User: My target is a DUF2606 domain-containing protein from Laceyella, possibly just one domain of it, and my binder is a nanobody.

Target sequence: MRILAGILACFILAGCAHEESKQPKLSPVTIRVLDQEGKPVSRIAVGIEAVIPEEERDSVGAIPKAGLTNENGEIKDQLVPGKKYIIQLGSKKKEVVITDKPMIVELTK

Starting nanobody: QVQLQESGGGLVQPGGSLRLSCAASGFTFSDYIMNWVRQAPGEGREWVSTIFPDGSIKYYADSVKGRFTIARDNVKNTLYLLMDSLKSDDTAVYYCARQRVPVGGKLDPKLSWGQGTQVTVSS

Predicted complex (target, then binder):
Amino acid sequence: MRILAGILACFILAGCAHEESKQPKLSPVTIRVLDQEGKPVSRIAVGIEAVIPEEERDSVGAIPKAGLTNENGEIKDQLVPGKKYIIQLGSKKKEVVITDKPMIVELTK
Amino acid sequence: QVQLQESGGGLVQPGGSLRLSCAASGFTFSDYIMNWVRQAPGEGREWVSTIFPDGSIKYYADSVKGRFTIARDNVKNTLYLLMDSLKSDDTAVYYCARQRVPVGGKLDPKLSWGQGTQVTVSS
């Protein structure tokens, strides 16, 4: 009786609500690319690479995040606060530490 | 319909070179980020290199920087991995993997995989 009613609720019931969340908290980050005149640059490639010790990387979790800016020159993503990232635009690299509040990282083409 | 077919693997001595190819079909190759990922026997998969659709940005794992070069030919729909100065630690099955390119939005980690080609570096 007790097994079905009690502690095993997560296994029979829809979605083990007691499944432990091991995902880090994420914080919103906007990457904004502007040209030398301060105008947004759309559809330009940006890469985001976490700076983590080699011994902490999992094999496929180290794949760099990558995408194109939208019509406002922006990419909106979520990153782990307290972690250091390298954000790349062409040959330019910018190292940033993500905070626990929404932040904007600007790059100049 | 999506197909990724790796080739060019083989047996090579330490210090040797190989060129891997990945033939792509069933999708618009030039629209996608492409990756190389490898898996040694009994181990998890390890990311090797990434290249953007137009080749403008390339990334390499620290373990292969300076030795491996990723390239693509968007006319032939082919991804390449040029491997120089091979070491025994490079022994693995090498897979190419397709990744979508988001525009403005959340970056997508989902990958589609090929079948793999074996690279063996032995003295």

How does the starting design sit on the target?

Expert: All structures and binding outcomes here are computed predictions, with no assay behind them. Numbering runs sequentially along each chain, not by an antibody scheme.

The binder's CDR3 loop lies against the target's strands, making backbone-to-backbone hydrogen bonds from P102 to target L68, G104 to target L68 and K76, and K106 to target K76. Binder V101, V103 and L107 pack alongside. CDR1 and CDR2 cover target A45 to G47, P64 and A66. In the framework, W47 rests on target A62 to P64, R45 hydrogen-bonds to target S59, and D62 forms a salt bridge with target R57.

User: What happens with I to F at position 57 and G to Y at position 104 of the binder?

Expert: I57 touches target A45 and V46, while G104 bonds to target L68 and K76. This mutant scores below the start and has no reliable pose. Added bulk at either site could be responsible.

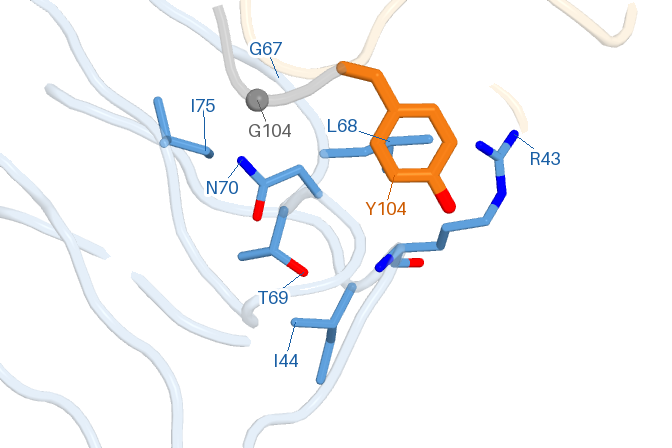
G to Y at position 104, overlaid on the earlier pose, with the old residue gray, the new one orange and target residues, including L68, N70 and I75, blue. Each close-up shows one of several predicted models, with close polar atoms joined by dashes; only those that persist from model to model count as bonds in the text.

User: And P to L at position 102 with G to V at position 104?

Expert: Both original residues bond to the backbone of target L68, and P102 also touches target G67. Predicted binding is reduced, and the placement is uncertain. Proline and glycine have unusual backbone preferences, so replacing them may reshape the loop.

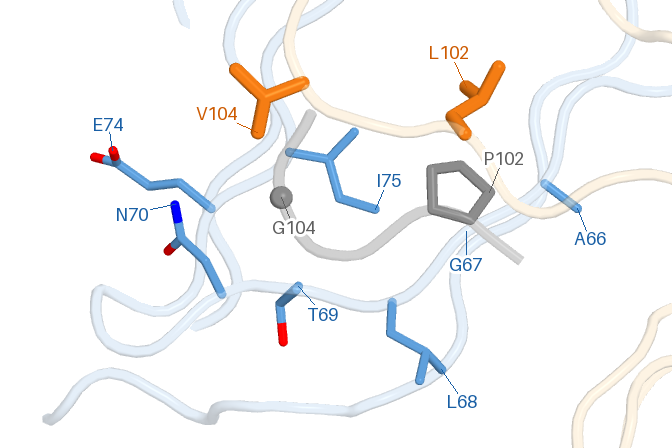
P to L at position 102 and G to V at position 104, overlaid on the earlier pose near target G67, L68 and N70.

User: What about I to V at position 57 with G to L at position 105?

Expert: I57 lies on target A45 and V46, and G105 grazes target I75 and K76. The mutant is a poorer predicted binder than the start. Leucine might crowd the loop, but there is no dependable pose to show it.

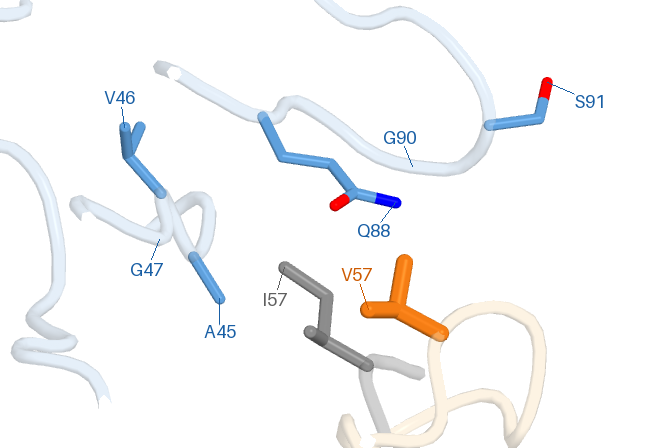
I to V at position 57, beside target A45, V46 and G90.

User: How does P to V at position 109 fare?

Expert: P109 has no consistent contact with the target. The mutant is predicted to bind far better and becomes the best design so far. V109 packs against target I63 and K65. Binder Q99 gains a hydrogen bond to the backbone of target P64, L107 reaches target I75, and I57 trades target A45 and V46 for G90. Valine probably supplies a compact hydrophobic contact while freeing the backbone from proline's ring.

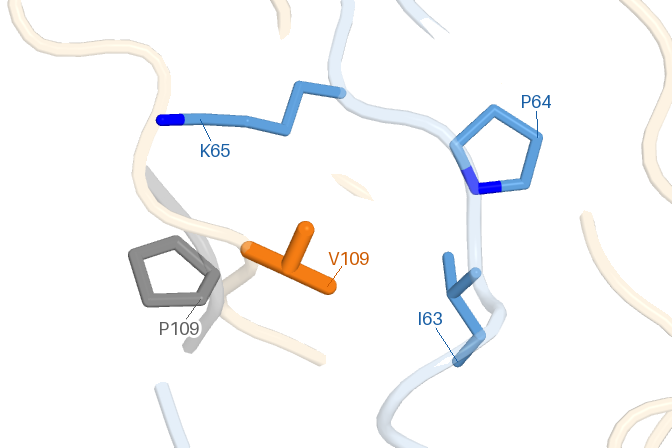
P to V at position 109, with target I63, P64 and K65.

User: Keeping V109, what about Y to R at position 59 and L to Q at position 107?

Expert: Y59 rests on target E49 and P64, and L107 nestles among target I48, K65, A66, I75 and D77. The pair scores far below the best design so far. Binder R59 still touches P64, forms a salt bridge with E49 and hydrogen-bonds to target Q88, but sits near the positive target K93. Binder Q107 only brushes K65 and D77, and framework bonds to target S59 disappear. Lost hydrophobic packing may outweigh the new polar contacts, though neither mutation is isolated.

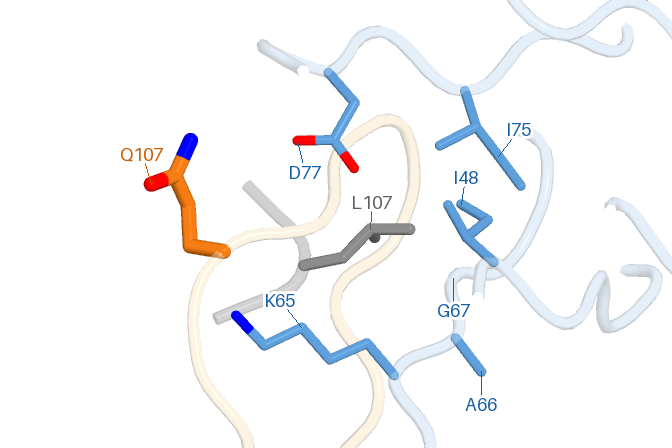
L to Q at position 107, among target I48, K65, A66, I75 and D77.

User: What of G to N at position 104 with L to R at position 111?

Expert: G104 pairs with the target backbone, and L111 leans on target I63. Predicted binding is greatly reduced, with no trustworthy pose. Asparagine may disturb the pairing, or charged arginine may suit I63 poorly.

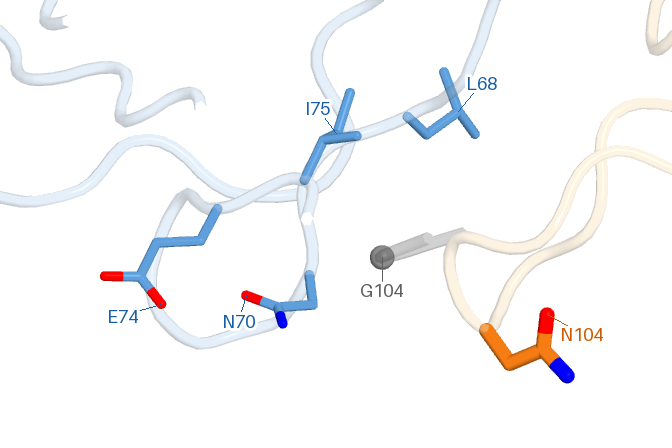
G to N at position 104, overlaid on the earlier pose near target L68, N70 and I75.

User: And F to L at position 52 with R to E at position 100?

Expert: F52 covers target A45, V46, G47 and A66, while R100 has no stable partner. This mutant is a better predicted binder, so both mutations carry forward. L52 touches only A66, E100 also lacks a partner, and binder L107 gains a backbone hydrogen bond to target D77. The contacts do not clearly explain the gain or assign it to either mutation.

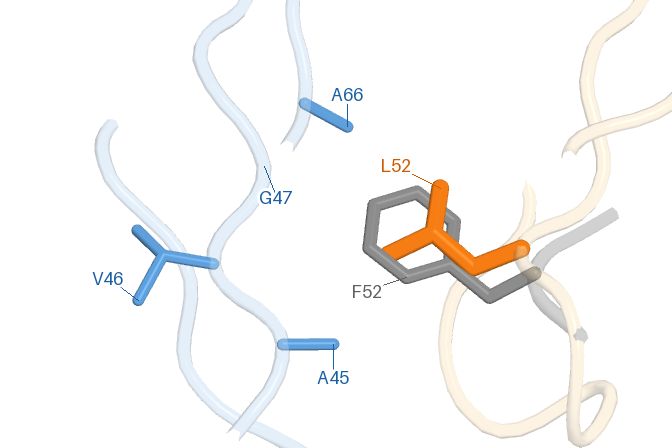
F to L at position 52, facing target A45, V46, G47 and A66.

User: What does V to L at position 109 do?

Expert: V109 sits against target I63. With leucine, the design is predicted to bind far worse. L109 still touches I63, so the contacts give no explanation. Perhaps valine's shorter, beta-branched shape supports the loop better.

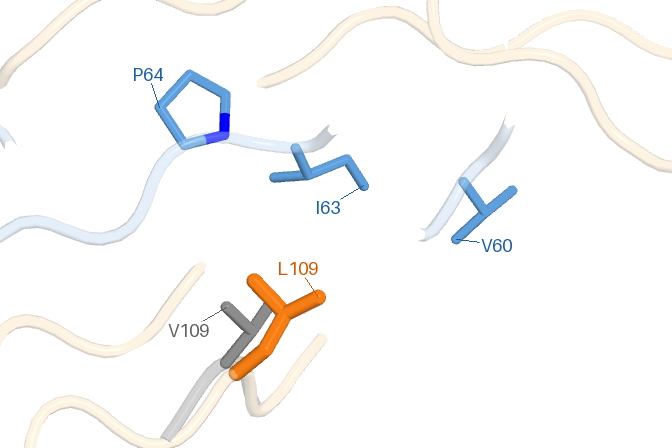
V to L at position 109, near target V60, I63 and P64.

User: How about Y to H at position 59?

Expert: Y59 lies across target G47, E49 and P64. Histidine scores far below it, and the binder cannot be placed with confidence. The smaller, more polar ring probably covers this patch less well.

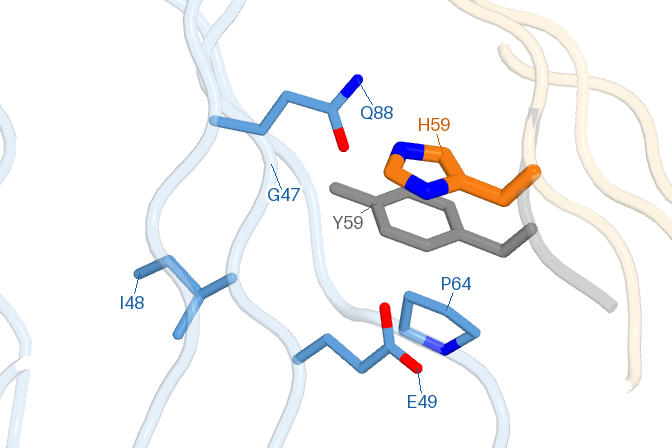
Y to H at position 59, with target G47, E49 and P64.

User: What about V to Y at position 103 with G to M at position 104?

Expert: V103 contacts target L68 and N70, next to the backbone bonds of G104. The result is a much poorer predicted binder with no settled pose. Either larger side chain could keep the loop off the target's strands.

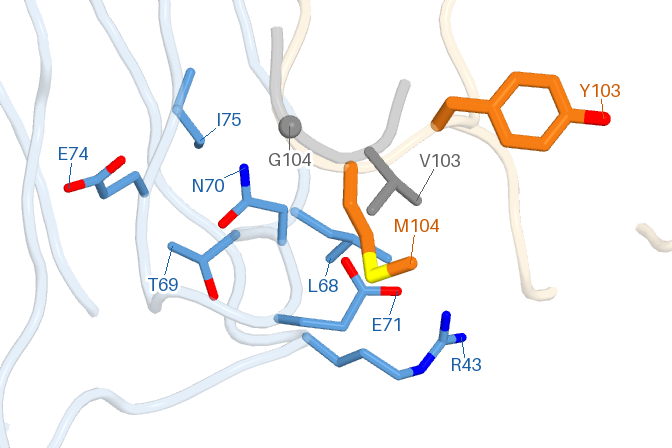
V to Y at position 103 and G to M at position 104, near target L68, N70 and I75.

User: And I to V at position 33 with V to I at position 103?

Expert: I33 meets target A66, and V103 meets target L68 and N70. Predicted binding is improved, making this the best design so far. V33 hardly reaches A66, while I103 keeps both partners and adds target R43. Binder D62 regains its salt bridge with target R57, and L107 picks up target G67. Isoleucine's extra reach is a plausible cause, but V33 may contribute too.

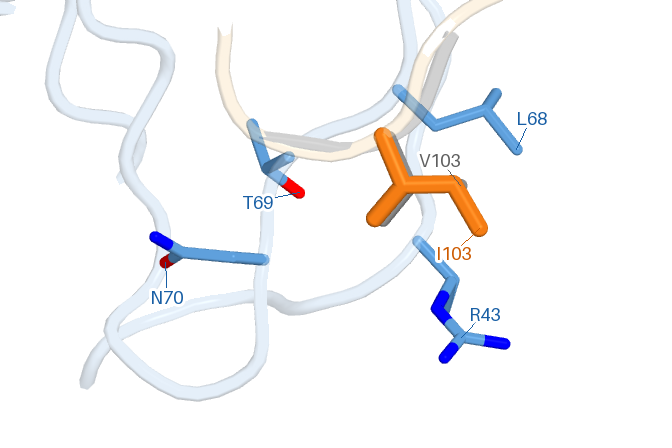
V to I at position 103, beside target R43, L68 and N70.

User: On that design, what does Y to A at position 59 do?

Expert: Y59 packs against target E49 and P64. The mutant is predicted to bind much worse. A59 makes no lasting contact and binder L52 loses target A66, although L107 gains target I48. A methyl group seems too short to span the gap the ring fills.

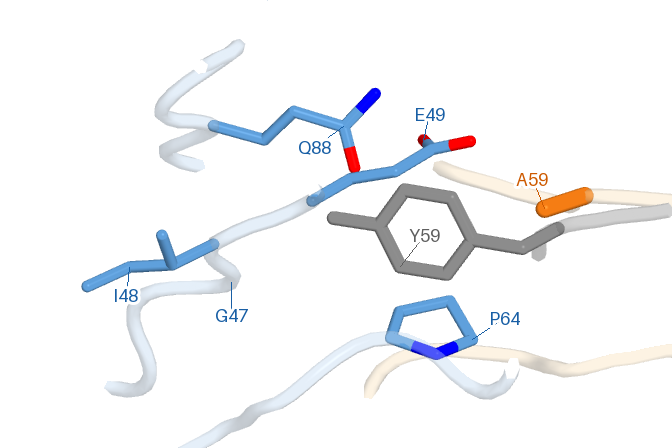
Y to A at position 59, facing target E49, P64 and Q88.

User: What about Q to R at position 99 with K to S at position 110?

Expert: Q99 hydrogen-bonds to the backbone of target P64, and K110 has no regular contact. This pair scores far below the best design so far. R99 only skims target I63 to K65, and S110 finds no partner. Binder K106 loses its bond to target K76, and V109 leaves target I63 and K65. Arginine may unseat the loop, though an indirect effect of serine is possible.

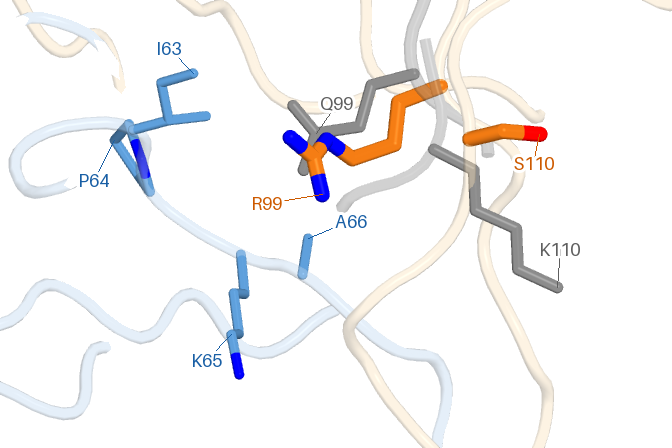
Q to R at position 99 and K to S at position 110, with target I63 to A66.

User: And L to W at position 111?

Expert: L111 makes only glancing contact with target I63. Predicted binding is sharply reduced, and no reliable pose emerges. Light contact apparently need not mean there is room for a bulky ring.

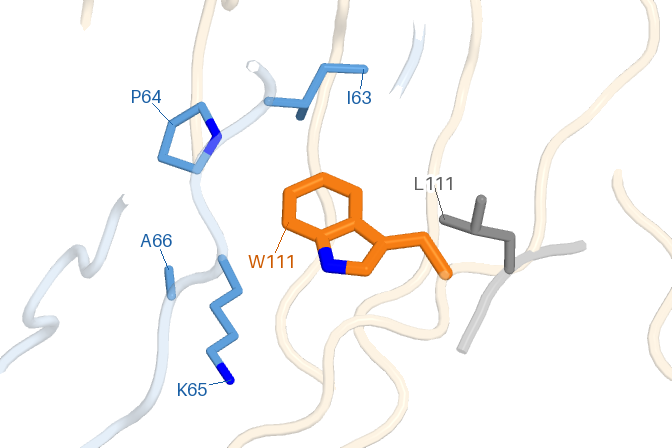
L to W at position 111, near target I63, P64 and K65.

User: How does Y to H at position 59 fare now that V33 and I103 are present?

Expert: Y59 still rests on target E49 and P64. The histidine mutant is again a far poorer predicted binder, with uncertain placement. The preference for tyrosine thus appears to hold in both backgrounds.

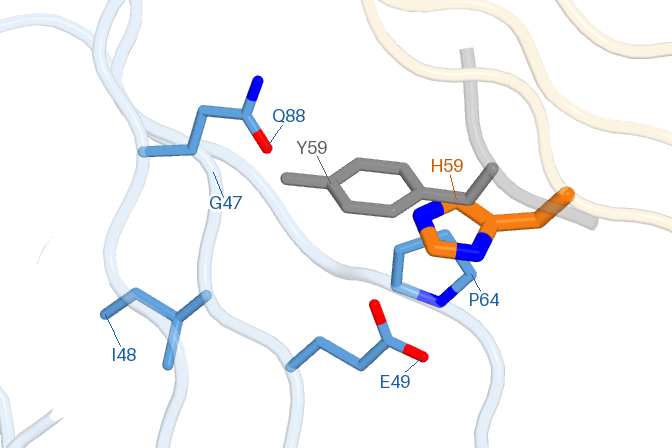
Y to H at position 59, beside target E49, P64 and Q88.

User: What about G to V at position 104 alone?

Expert: G104 bonds to the backbones of target L68 and K76. Valine scores far below glycine and leaves no convincing pose. This spot probably needs glycine's small size or backbone freedom, which also fits the paired mutants carrying tyrosine, valine, asparagine or methionine here.

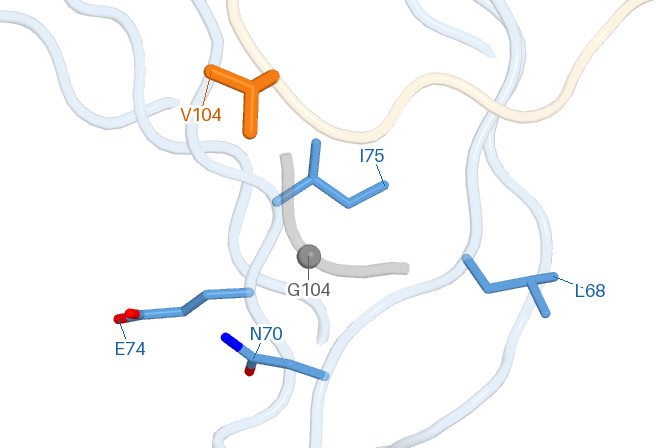
G to V at position 104, overlaid on the earlier pose near target L68, N70 and I75.

User: And V to H at position 101 with L to W at position 107?

Expert: V101 touches target G67 and L68. L107 packs against target K65 to G67, I75 and D77, with a backbone hydrogen bond to D77. The mutant is predicted to bind far worse, and the binder shifts. H101 has no steady partner, W107 lands on target V80, and binder P102 and I103 lose their hold on target L68. New contacts, including a salt bridge from binder D31 to target R43, apparently cannot compensate. Tryptophan may be too large for leucine's site, but histidine could also be responsible.

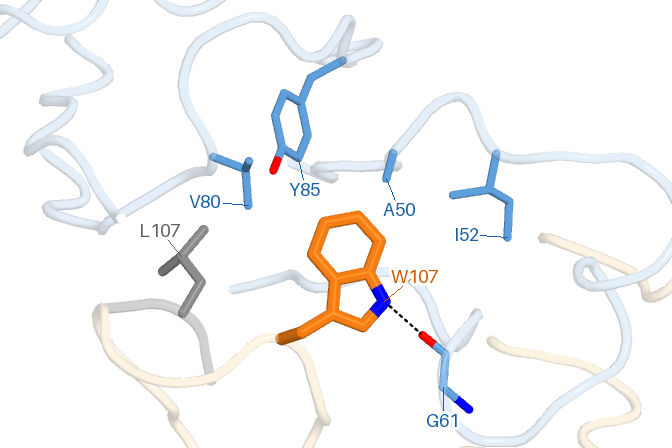
L to W at position 107, with the old binder overlaid on the new pose near target I52, V80 and Y85.

User: Which design is best overall?

Expert: It carries I to V at position 33, F to L at position 52, R to E at position 100, V to I at position 103 and P to V at position 109. It is predicted to bind far better than the start, with a confidently modelled interface.

Final sequence: QVQLQESGGGLVQPGGSLRLSCAASGFTFSDYVMNWVRQAPGEGREWVSTILPDGSIKYYADSVKGRFTIARDNVKNTLYLLMDSLKSDDTAVYYCARQEVPIGGKLDVKLSWGQGTQVTVSS

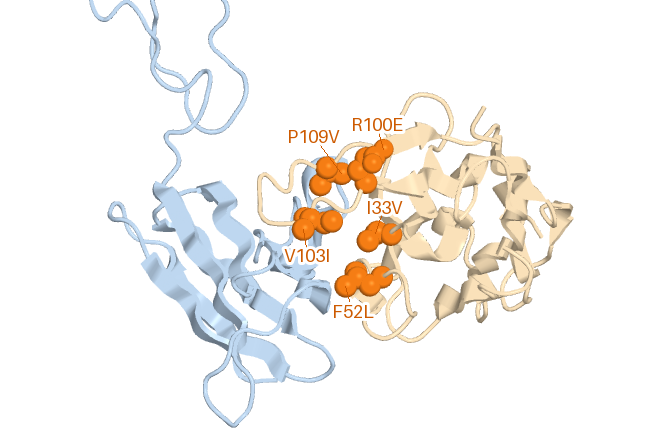
The whole final complex, with the target pale blue, the binder pale orange and side chains that differ from the start as orange spheres.

User: What does this target want from a binder?

Expert: The predictions favor a CDR3 whose backbone pairs with target L68 and K76, with glycine at binder position 104. Around it they favor moderately sized hydrophobic side chains: V101 and I103 by target L68, L107 by target A66 and I75, and especially V109 on target I63 and K65. Binder W47 and Y59 supply aromatic rings against target P64, and Q99 bonds to its backbone. L52 with E100, and V33 with I103, are supported only as pairs.

The predictions argue against replacing G104 or Y59, against proline or leucine at 109, and against tryptophan at 111. Less certainly, since these come from paired mutations, they also disfavor glutamine or tryptophan at 107 and arginine at 99.